Student: The target is a cysteine-rich CPCC domain-containing protein from Cellulomonas.

Target sequence: MAGAYGWTTAPDADACRVCGWDLGEPGWTQEPQYVICPCCGAEAGVDDLDERMARAYLIRWIAGGGRWFAAAERPARWSLTSHLSRVGLSVSRAEFPRS

Starting nanobody, numbered sequentially along the chain: QVQLVESGGGLVQAGDSLRLSCAASGRTSSIKFMGWFRQALGKEREFVAVINWYSGETYYTDSVKGRFTISRDNAKNTVYLQMNSLKPEDTAVYYCARVRGPFPSLSDLLDLADYWGQGTQVTVSS

A model of the two together, with the target as the first chain:
Amino acid sequence: MAGAYGWTTAPDADACRVCGWDLGEPGWTQEPQYVICPCCGAEAGVDDLDERMARAYLIRWIAGGGRWFAAAERPARWSLTSHLSRVGLSVSRAEFPRS
Amino acid sequence: QVQLVESGGGLVQAGDSLRLSCAASGRTSSIKFMGWFRQALGKEREFVAVINWYSGETYYTDSVKGRFTISRDNAKNTVYLQMNSLKPEDTAVYYCARVRGPFPSLSDLLDLADYWGQGTQVTVSS
Repeated sequence: MAGAYGWTTAPDADACRVCGWDLGEPGWTQEPQYVICPCCGAEAGVDDLDERMARAYLIRWIAGGGRWFAAAERPARWSLTSHLSRVGLSVSRAEFPRS
Repeated sequence: QVQLVESGGGLVQAGDSLRLSCAASGRTSSIKFMGWFRQALGKEREFVAVINWYSGETYYTDSVKGRFTISRDNAKNTVYLQMNSLKPEDTAVYYCARVRGPFPSLSDLLDLADYWGQGTQVTVSS
């Protein structure tokens, strides 16, 4: 149902529903705000309408190496491994799309 | 929805250069990646180049590396393909497409293209 970062529209919910990055603004309130996550590139209201969609996006993003979508906004000390550990997300190799 | 219109195709000789343009209109705020694909007569459509619309990062199929350059002008919602040192093997219909991200490998790009232009013919004579 909800991932580690929650699948709610609670006020002040600033975390990207796909990757858990702090958007600095709500991606969702009671309605999607259509914010594009600078980290994973997911658009609130487009890529994250339910847990299945968000999980599929996450898997593709991680399988591609977790590259920052808006590279200029990437913090200097950021790493994919550290980020995923902090937000409580993981993807097994069995979940990766076949190439 | 996004509408894509290619231009700049034509007949050229081997060794020549050609620049393709693709103007995007409609819901352009949803563009994350744009790409060029091509289809030669009797062959399957194949990936050529893709660009991250926001970062400017680019990716190419091996056969065009060093000869082709994808670029974009975000203010004009336009993506370009500069094709240098053209070979007869580059003869194809070239398509612009919006590509959904993320893509784990370049082999996923064709399946992730969801809005296509009409195509522009490039013919390279020997």

Tutor: All the structures and binding effects we discuss are computed predictions, and none is measured.

Student: Is the candidate with Y54->I in the binder predicted to bind better, worse or the same as the starting design?

Tutor: Better. In CDR2, Y54 packs against the target's loop residue F69. Isoleucine keeps that contact and adds the neighbouring A70, so a compact, branched hydrocarbon seems to fit this nonpolar patch better than a flat ring. This becomes the working design.

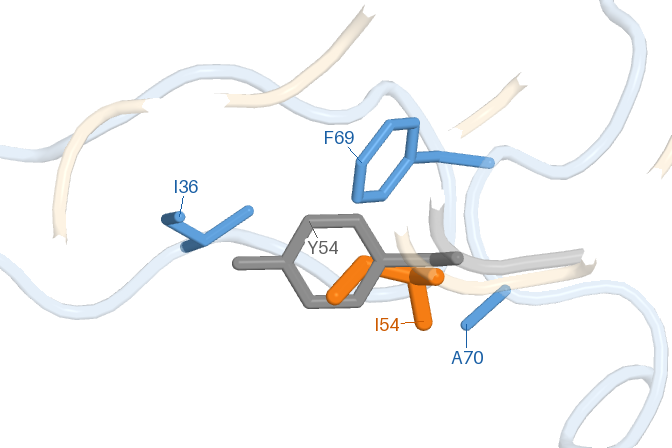
Y54->I beside target I36, F69 and A70, with the old side chain gray, the new one orange and target residues blue. Here and below, any dashes link polar atoms that lie close in one sampled model; the text goes by what most predictions agree on, which may be fewer bonds.

Student: Does pairing G101->N with L112->F reduce the binder's predicted hold?

Tutor: Yes, greatly. Both sit in CDR3, where the backbone of G101 hydrogen-bonds to target R60 and L112 only grazes that arginine. The candidate has no reliable modelled placement on the target. Glycine allows backbone shapes that other residues resist, which may matter here, but either mutation could be responsible.

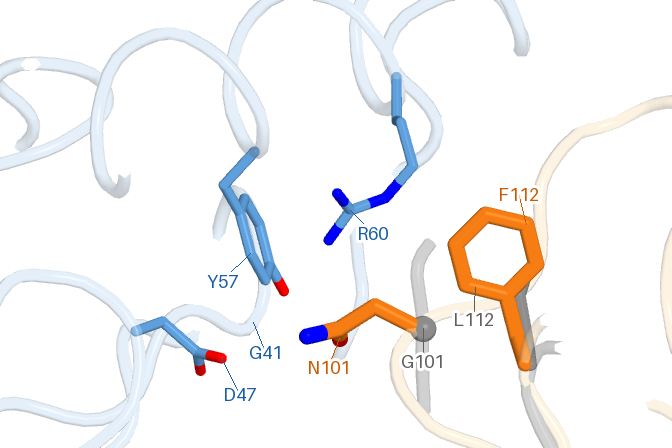
G101->N and L112->F overlaid on the working design's pose, with target G41, D47, Y57 and R60.

Student: Do N52->I and P104->E together compromise recognition of the target?

Tutor: Yes, predicted recognition is badly compromised. In CDR2, N52 lies against target F69 and hydrogen-bonds to its backbone, while P104 in CDR3 rests on R60 and A63 of a target helix. The new binding geometry is uncertain. Isoleucine cannot make that side-chain hydrogen bond, and glutamate brings charge to a packing site, so both are plausible causes.

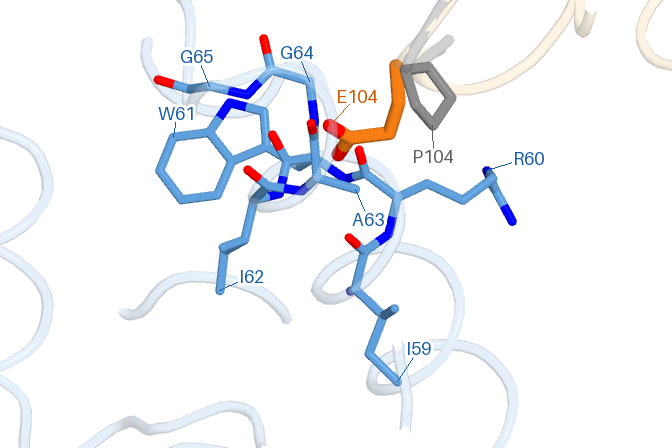
P104->E overlaid on the working design's pose, near target R60, A63 and G64.

Student: Is the S30->D candidate expected to outperform the working design at binding?

Tutor: No, it underperforms. S30 in CDR1 makes only glancing contact with E43 on a target strand. Aspartate puts a negative charge close to that glutamate, and repulsion is the likely cost. The serine stays.

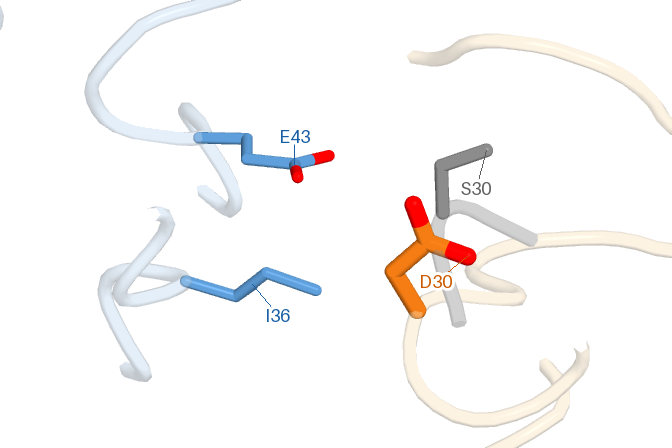
S30->D with target I36 and E43.

Student: Would you expect P104->I to loosen the binder's hold?

Tutor: No, the prediction is that it tightens it. Proline packs against target R60 and A63, whereas isoleucine keeps A63 and trades R60 for G64 and P97. Alanine, glycine and proline offer a largely nonpolar surface, which a branched hydrocarbon probably covers well. I104 joins I54 in the working design.

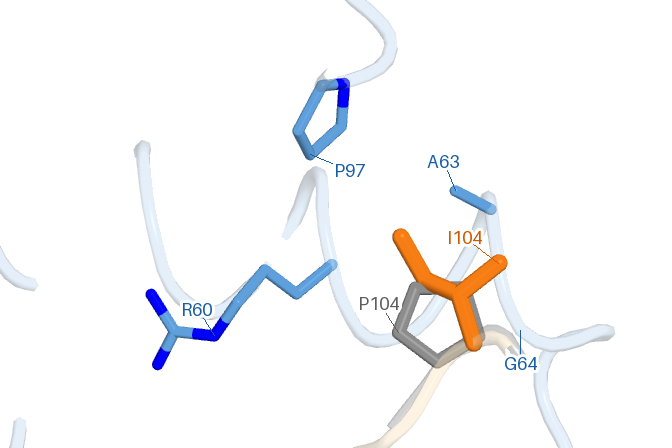
P104->I with target R60, A63, G64 and P97.

Student: Tell me whether F33->M with D108->V leaves predicted binding better or worse.

Tutor: Much worse. F33 in CDR1 sets its ring against target F69, and D108 in CDR3 just brushes target S99. No dependable complex emerges for the candidate. Losing the ring could matter, as could replacing a charge with a hydrophobic group, and this pair cannot separate the two.

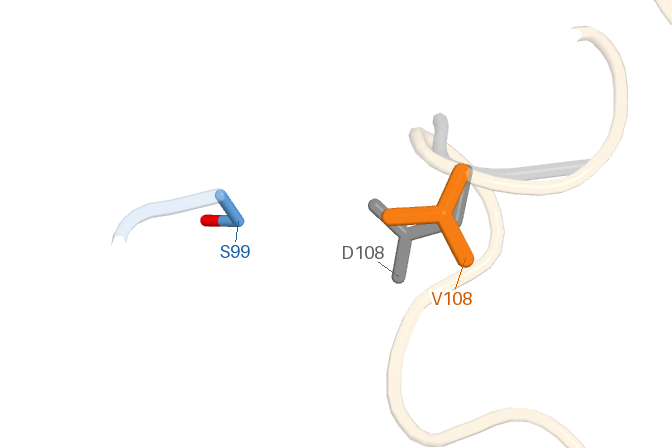
D108->V overlaid on the working design's pose, with target S99.

Student: With F33->V and S55->H, is predicted binding better, worse or the same?

Tutor: Far worse, with no trustworthy pose to inspect. Valine is much shorter than the phenylalanine that meets target F69. S55 in CDR2 lightly touches target F69 and A71, where histidine might crowd the loop. Either explanation remains possible, and neither mutation is kept.

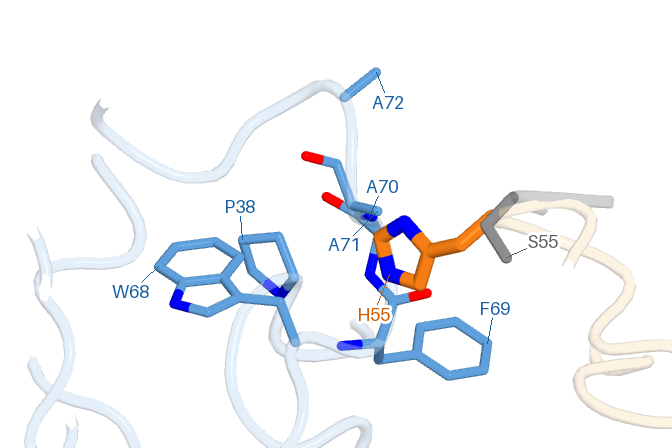
S55->H overlaid on the working design's pose, near target F69, A70 and A71.

Student: Does F103->T reduce how well the binder is expected to hold on?

Tutor: Yes, sharply. F103 in CDR3 only skims target G64 and R67, yet with threonine the binder has no convincing placement. Such light contacts don't explain the loss. The ring may help shape the loop between binder P102 and I104, both of which press on the target's helix.

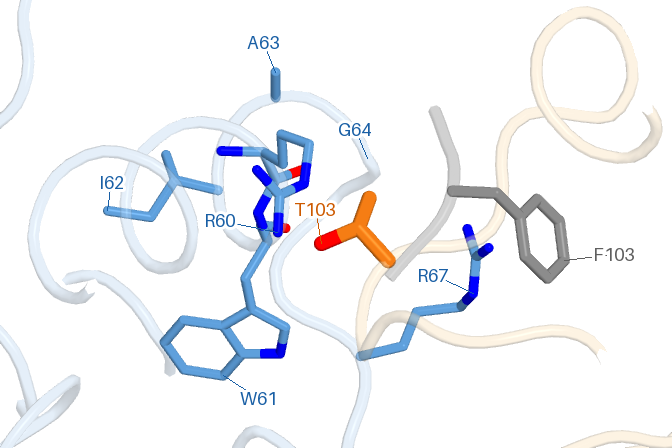
F103->T overlaid on the working design's pose, near target R60, G64 and R67.

Student: Does I104->Y compromise predicted recognition?

Tutor: Yes, severely. Isoleucine nestles against target A63, G64 and P97, while the tyrosine candidate has no well-defined pose. Since this is the only mutation, the loss traces to position 104. A long, rigid ring is probably too much for the space that isoleucine fills.

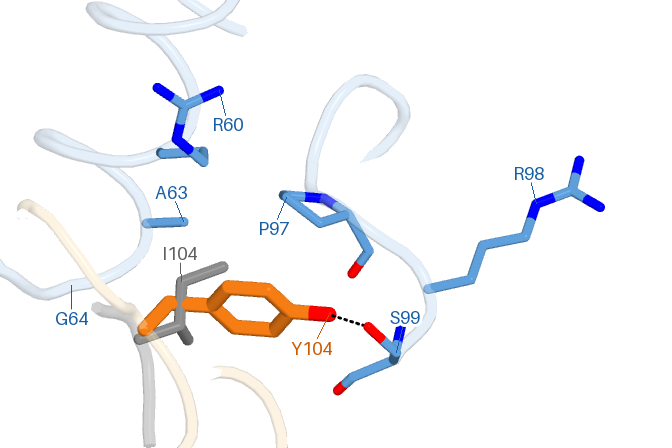
I104->Y with target R60, A63, G64 and P97.

Student: Does the I54->L candidate outperform the working design in predicted binding?

Tutor: No, it falls far short. Leucine packs against target F69 and A70 just as isoleucine does, so the contacts don't account for the difference. The two are isomers that branch at different carbons, which suggests that exact shape matters here beyond being hydrophobic. I54 stays.

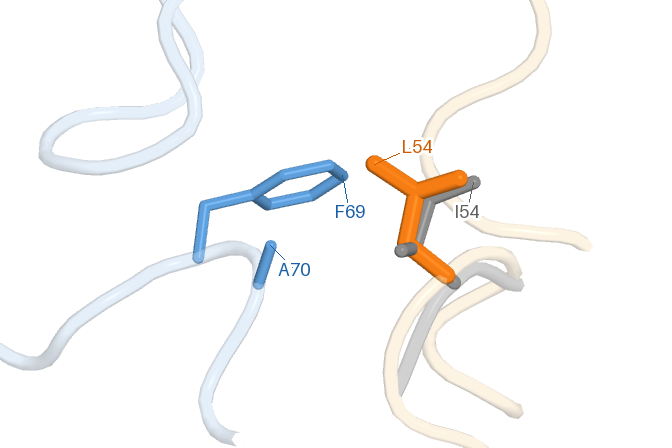
I54->L with target F69 and A70.

Student: Would you expect F33->L to loosen the hold?

Tutor: Yes, the modelled hold is far looser. Phenylalanine lies against target F69, but with leucine the binder's position becomes uncertain. This time position 33 changes alone. Together with the methionine and valine candidates, it suggests that this contact needs the broad face of an aromatic ring.

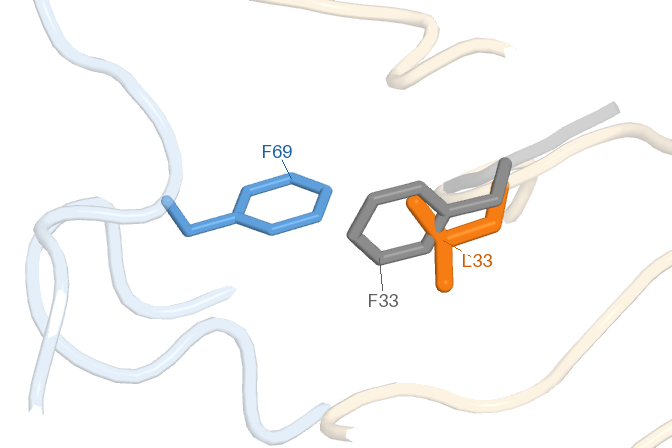
F33->L with target F69.

Student: Tell me whether F33->Y with L109->F leaves the binder better or worse at binding.

Tutor: Better, by prediction. Tyrosine retains the ring and the packing against target F69, and adds a hydroxyl. Position 109 in CDR3 has no lasting target contact as either leucine or phenylalanine. The contacts don't reveal the source of the gain, and neither mutation can take the credit alone. Both enter the working design.

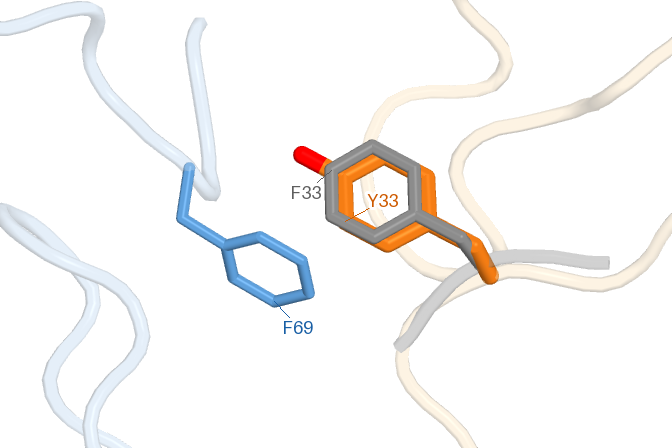
F33->Y with target F69.

Student: Is the candidate with R27->Y and I104->W predicted to be better, worse or the same?

Tutor: Worse, by a wide margin. R27 in CDR1 forms a salt bridge with target E43 in the starting design, but by now only grazes target Y34, and tyrosine makes no consistent contact. Tryptophan at 104 keeps target A63 and P97 but loses G64. Excess bulk would fit the I104->Y result, although the change at 27 may contribute.

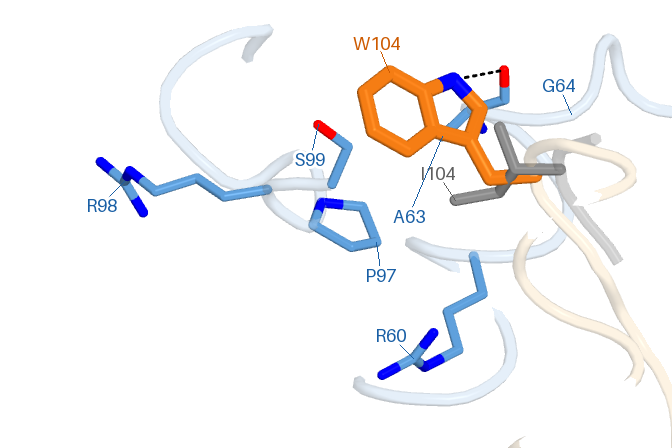
I104->W with target A63, G64 and P97.

Student: Does F103->Q reduce the predicted hold on the target?

Tutor: Yes, the hold is reduced. In the current working design F103 lightly touches target R60 and G64, and glutamine does the same, so the contacts again offer little explanation. Both polar replacements tried here fare worse, consistent with the ring supporting the shape of CDR3.

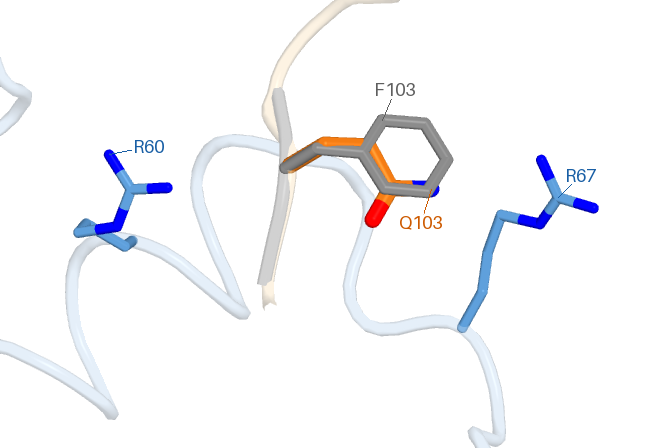
F103->Q with target R60 and R67.

Student: Do R27->N and I104->Q compromise recognition?

Tutor: Yes, computed recognition drops steeply. Asparagine at 27 gives up the faint contact with target Y34. Glutamine at 104 still meets target A63 and G64 but loses P97. A polar amide probably suits that patch less than isoleucine does, though the arginine's removal could matter too.

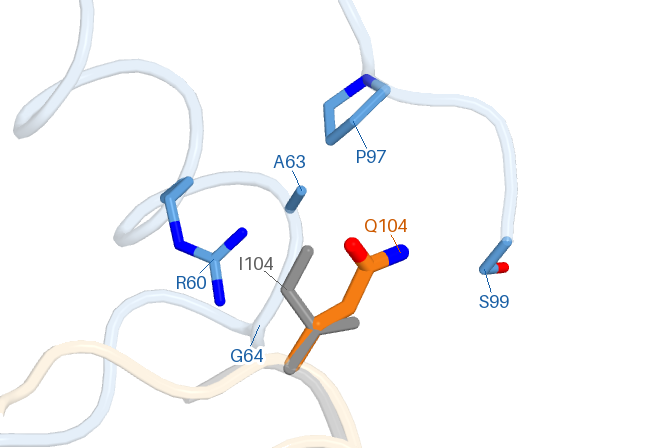
I104->Q with target A63, G64 and P97.

Student: Is the candidate with S30->P and N52->D expected to outperform the working design?

Tutor: No, it underperforms badly, and its placement on the target is unresolved. S30 only brushes target E43, but proline could distort CDR1. N52 packs against target F69 and hydrogen-bonds to its backbone. Aspartate has a similar shape but adds charge and lacks the amide's hydrogen donor. Either mutation might cause the loss, so both are dropped.

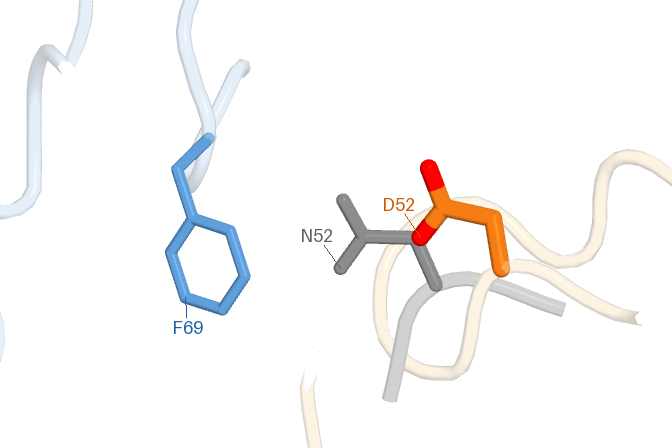
N52->D overlaid on the working design's pose, with target F69.

Student: Which design comes out best overall?

Tutor: The one carrying Y54->I, P104->I, F33->Y and L109->F. It is predicted to bind far better than the starting design, and its interface is modelled with confidence.

Final sequence: QVQLVESGGGLVQAGDSLRLSCAASGRTSSIKYMGWFRQALGKEREFVAVINWISGETYYTDSVKGRFTISRDNAKNTVYLQMNSLKPEDTAVYYCARVRGPFISLSDFLDLADYWGQGTQVTVSS

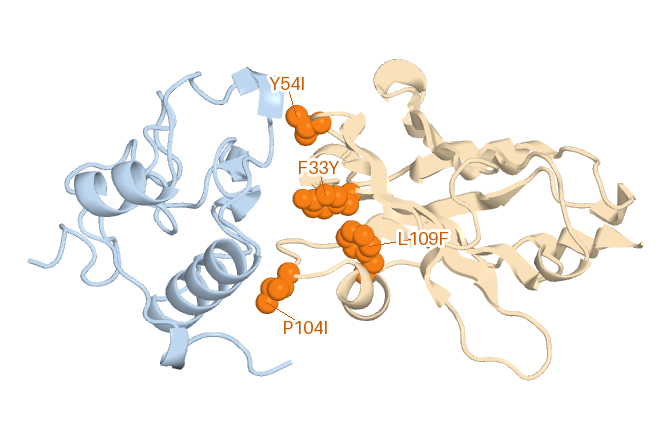
The whole final complex, with the target pale blue, the binder pale orange and side chains that differ from the start as orange spheres.

Student: What does this target want from a binder?

Tutor: The predictions favor close packing on two patches. One centres on target F69, which binder K32, Y33, N52 and I54 surround. Position 33 appears to need an aromatic ring, and position 54 does best with isoleucine, which also reaches A70. Asparagine at 52 supplies a hydrogen bond to the target backbone, although its replacements appear only in pairs.

The other patch is the target's helical surface. Binder P102 packs against Y57, R60 and W61, and its backbone hydrogen-bonds to R60. At binder position 104, the favored side chain is isoleucine, medium-sized and nonpolar, spanning target A63, G64 and P97. Phenylalanine is preferred at binder position 103 despite its light contact.

Salt bridges complete the modelled interface: binder K32 with target D47, binder E57 with target R67, and binder D108 with target R60. K32 also packs against target I36 and hydrogen-bonds to the backbone of G41. P102, K32 and E57 are never varied, so their importance is inferred from contacts alone.

The predictions argue against a negative charge at binder position 30 beside target E43, non-aromatic side chains at 33, leucine at 54, polar replacements at 103, and large rings or, less certainly, polar groups at 104.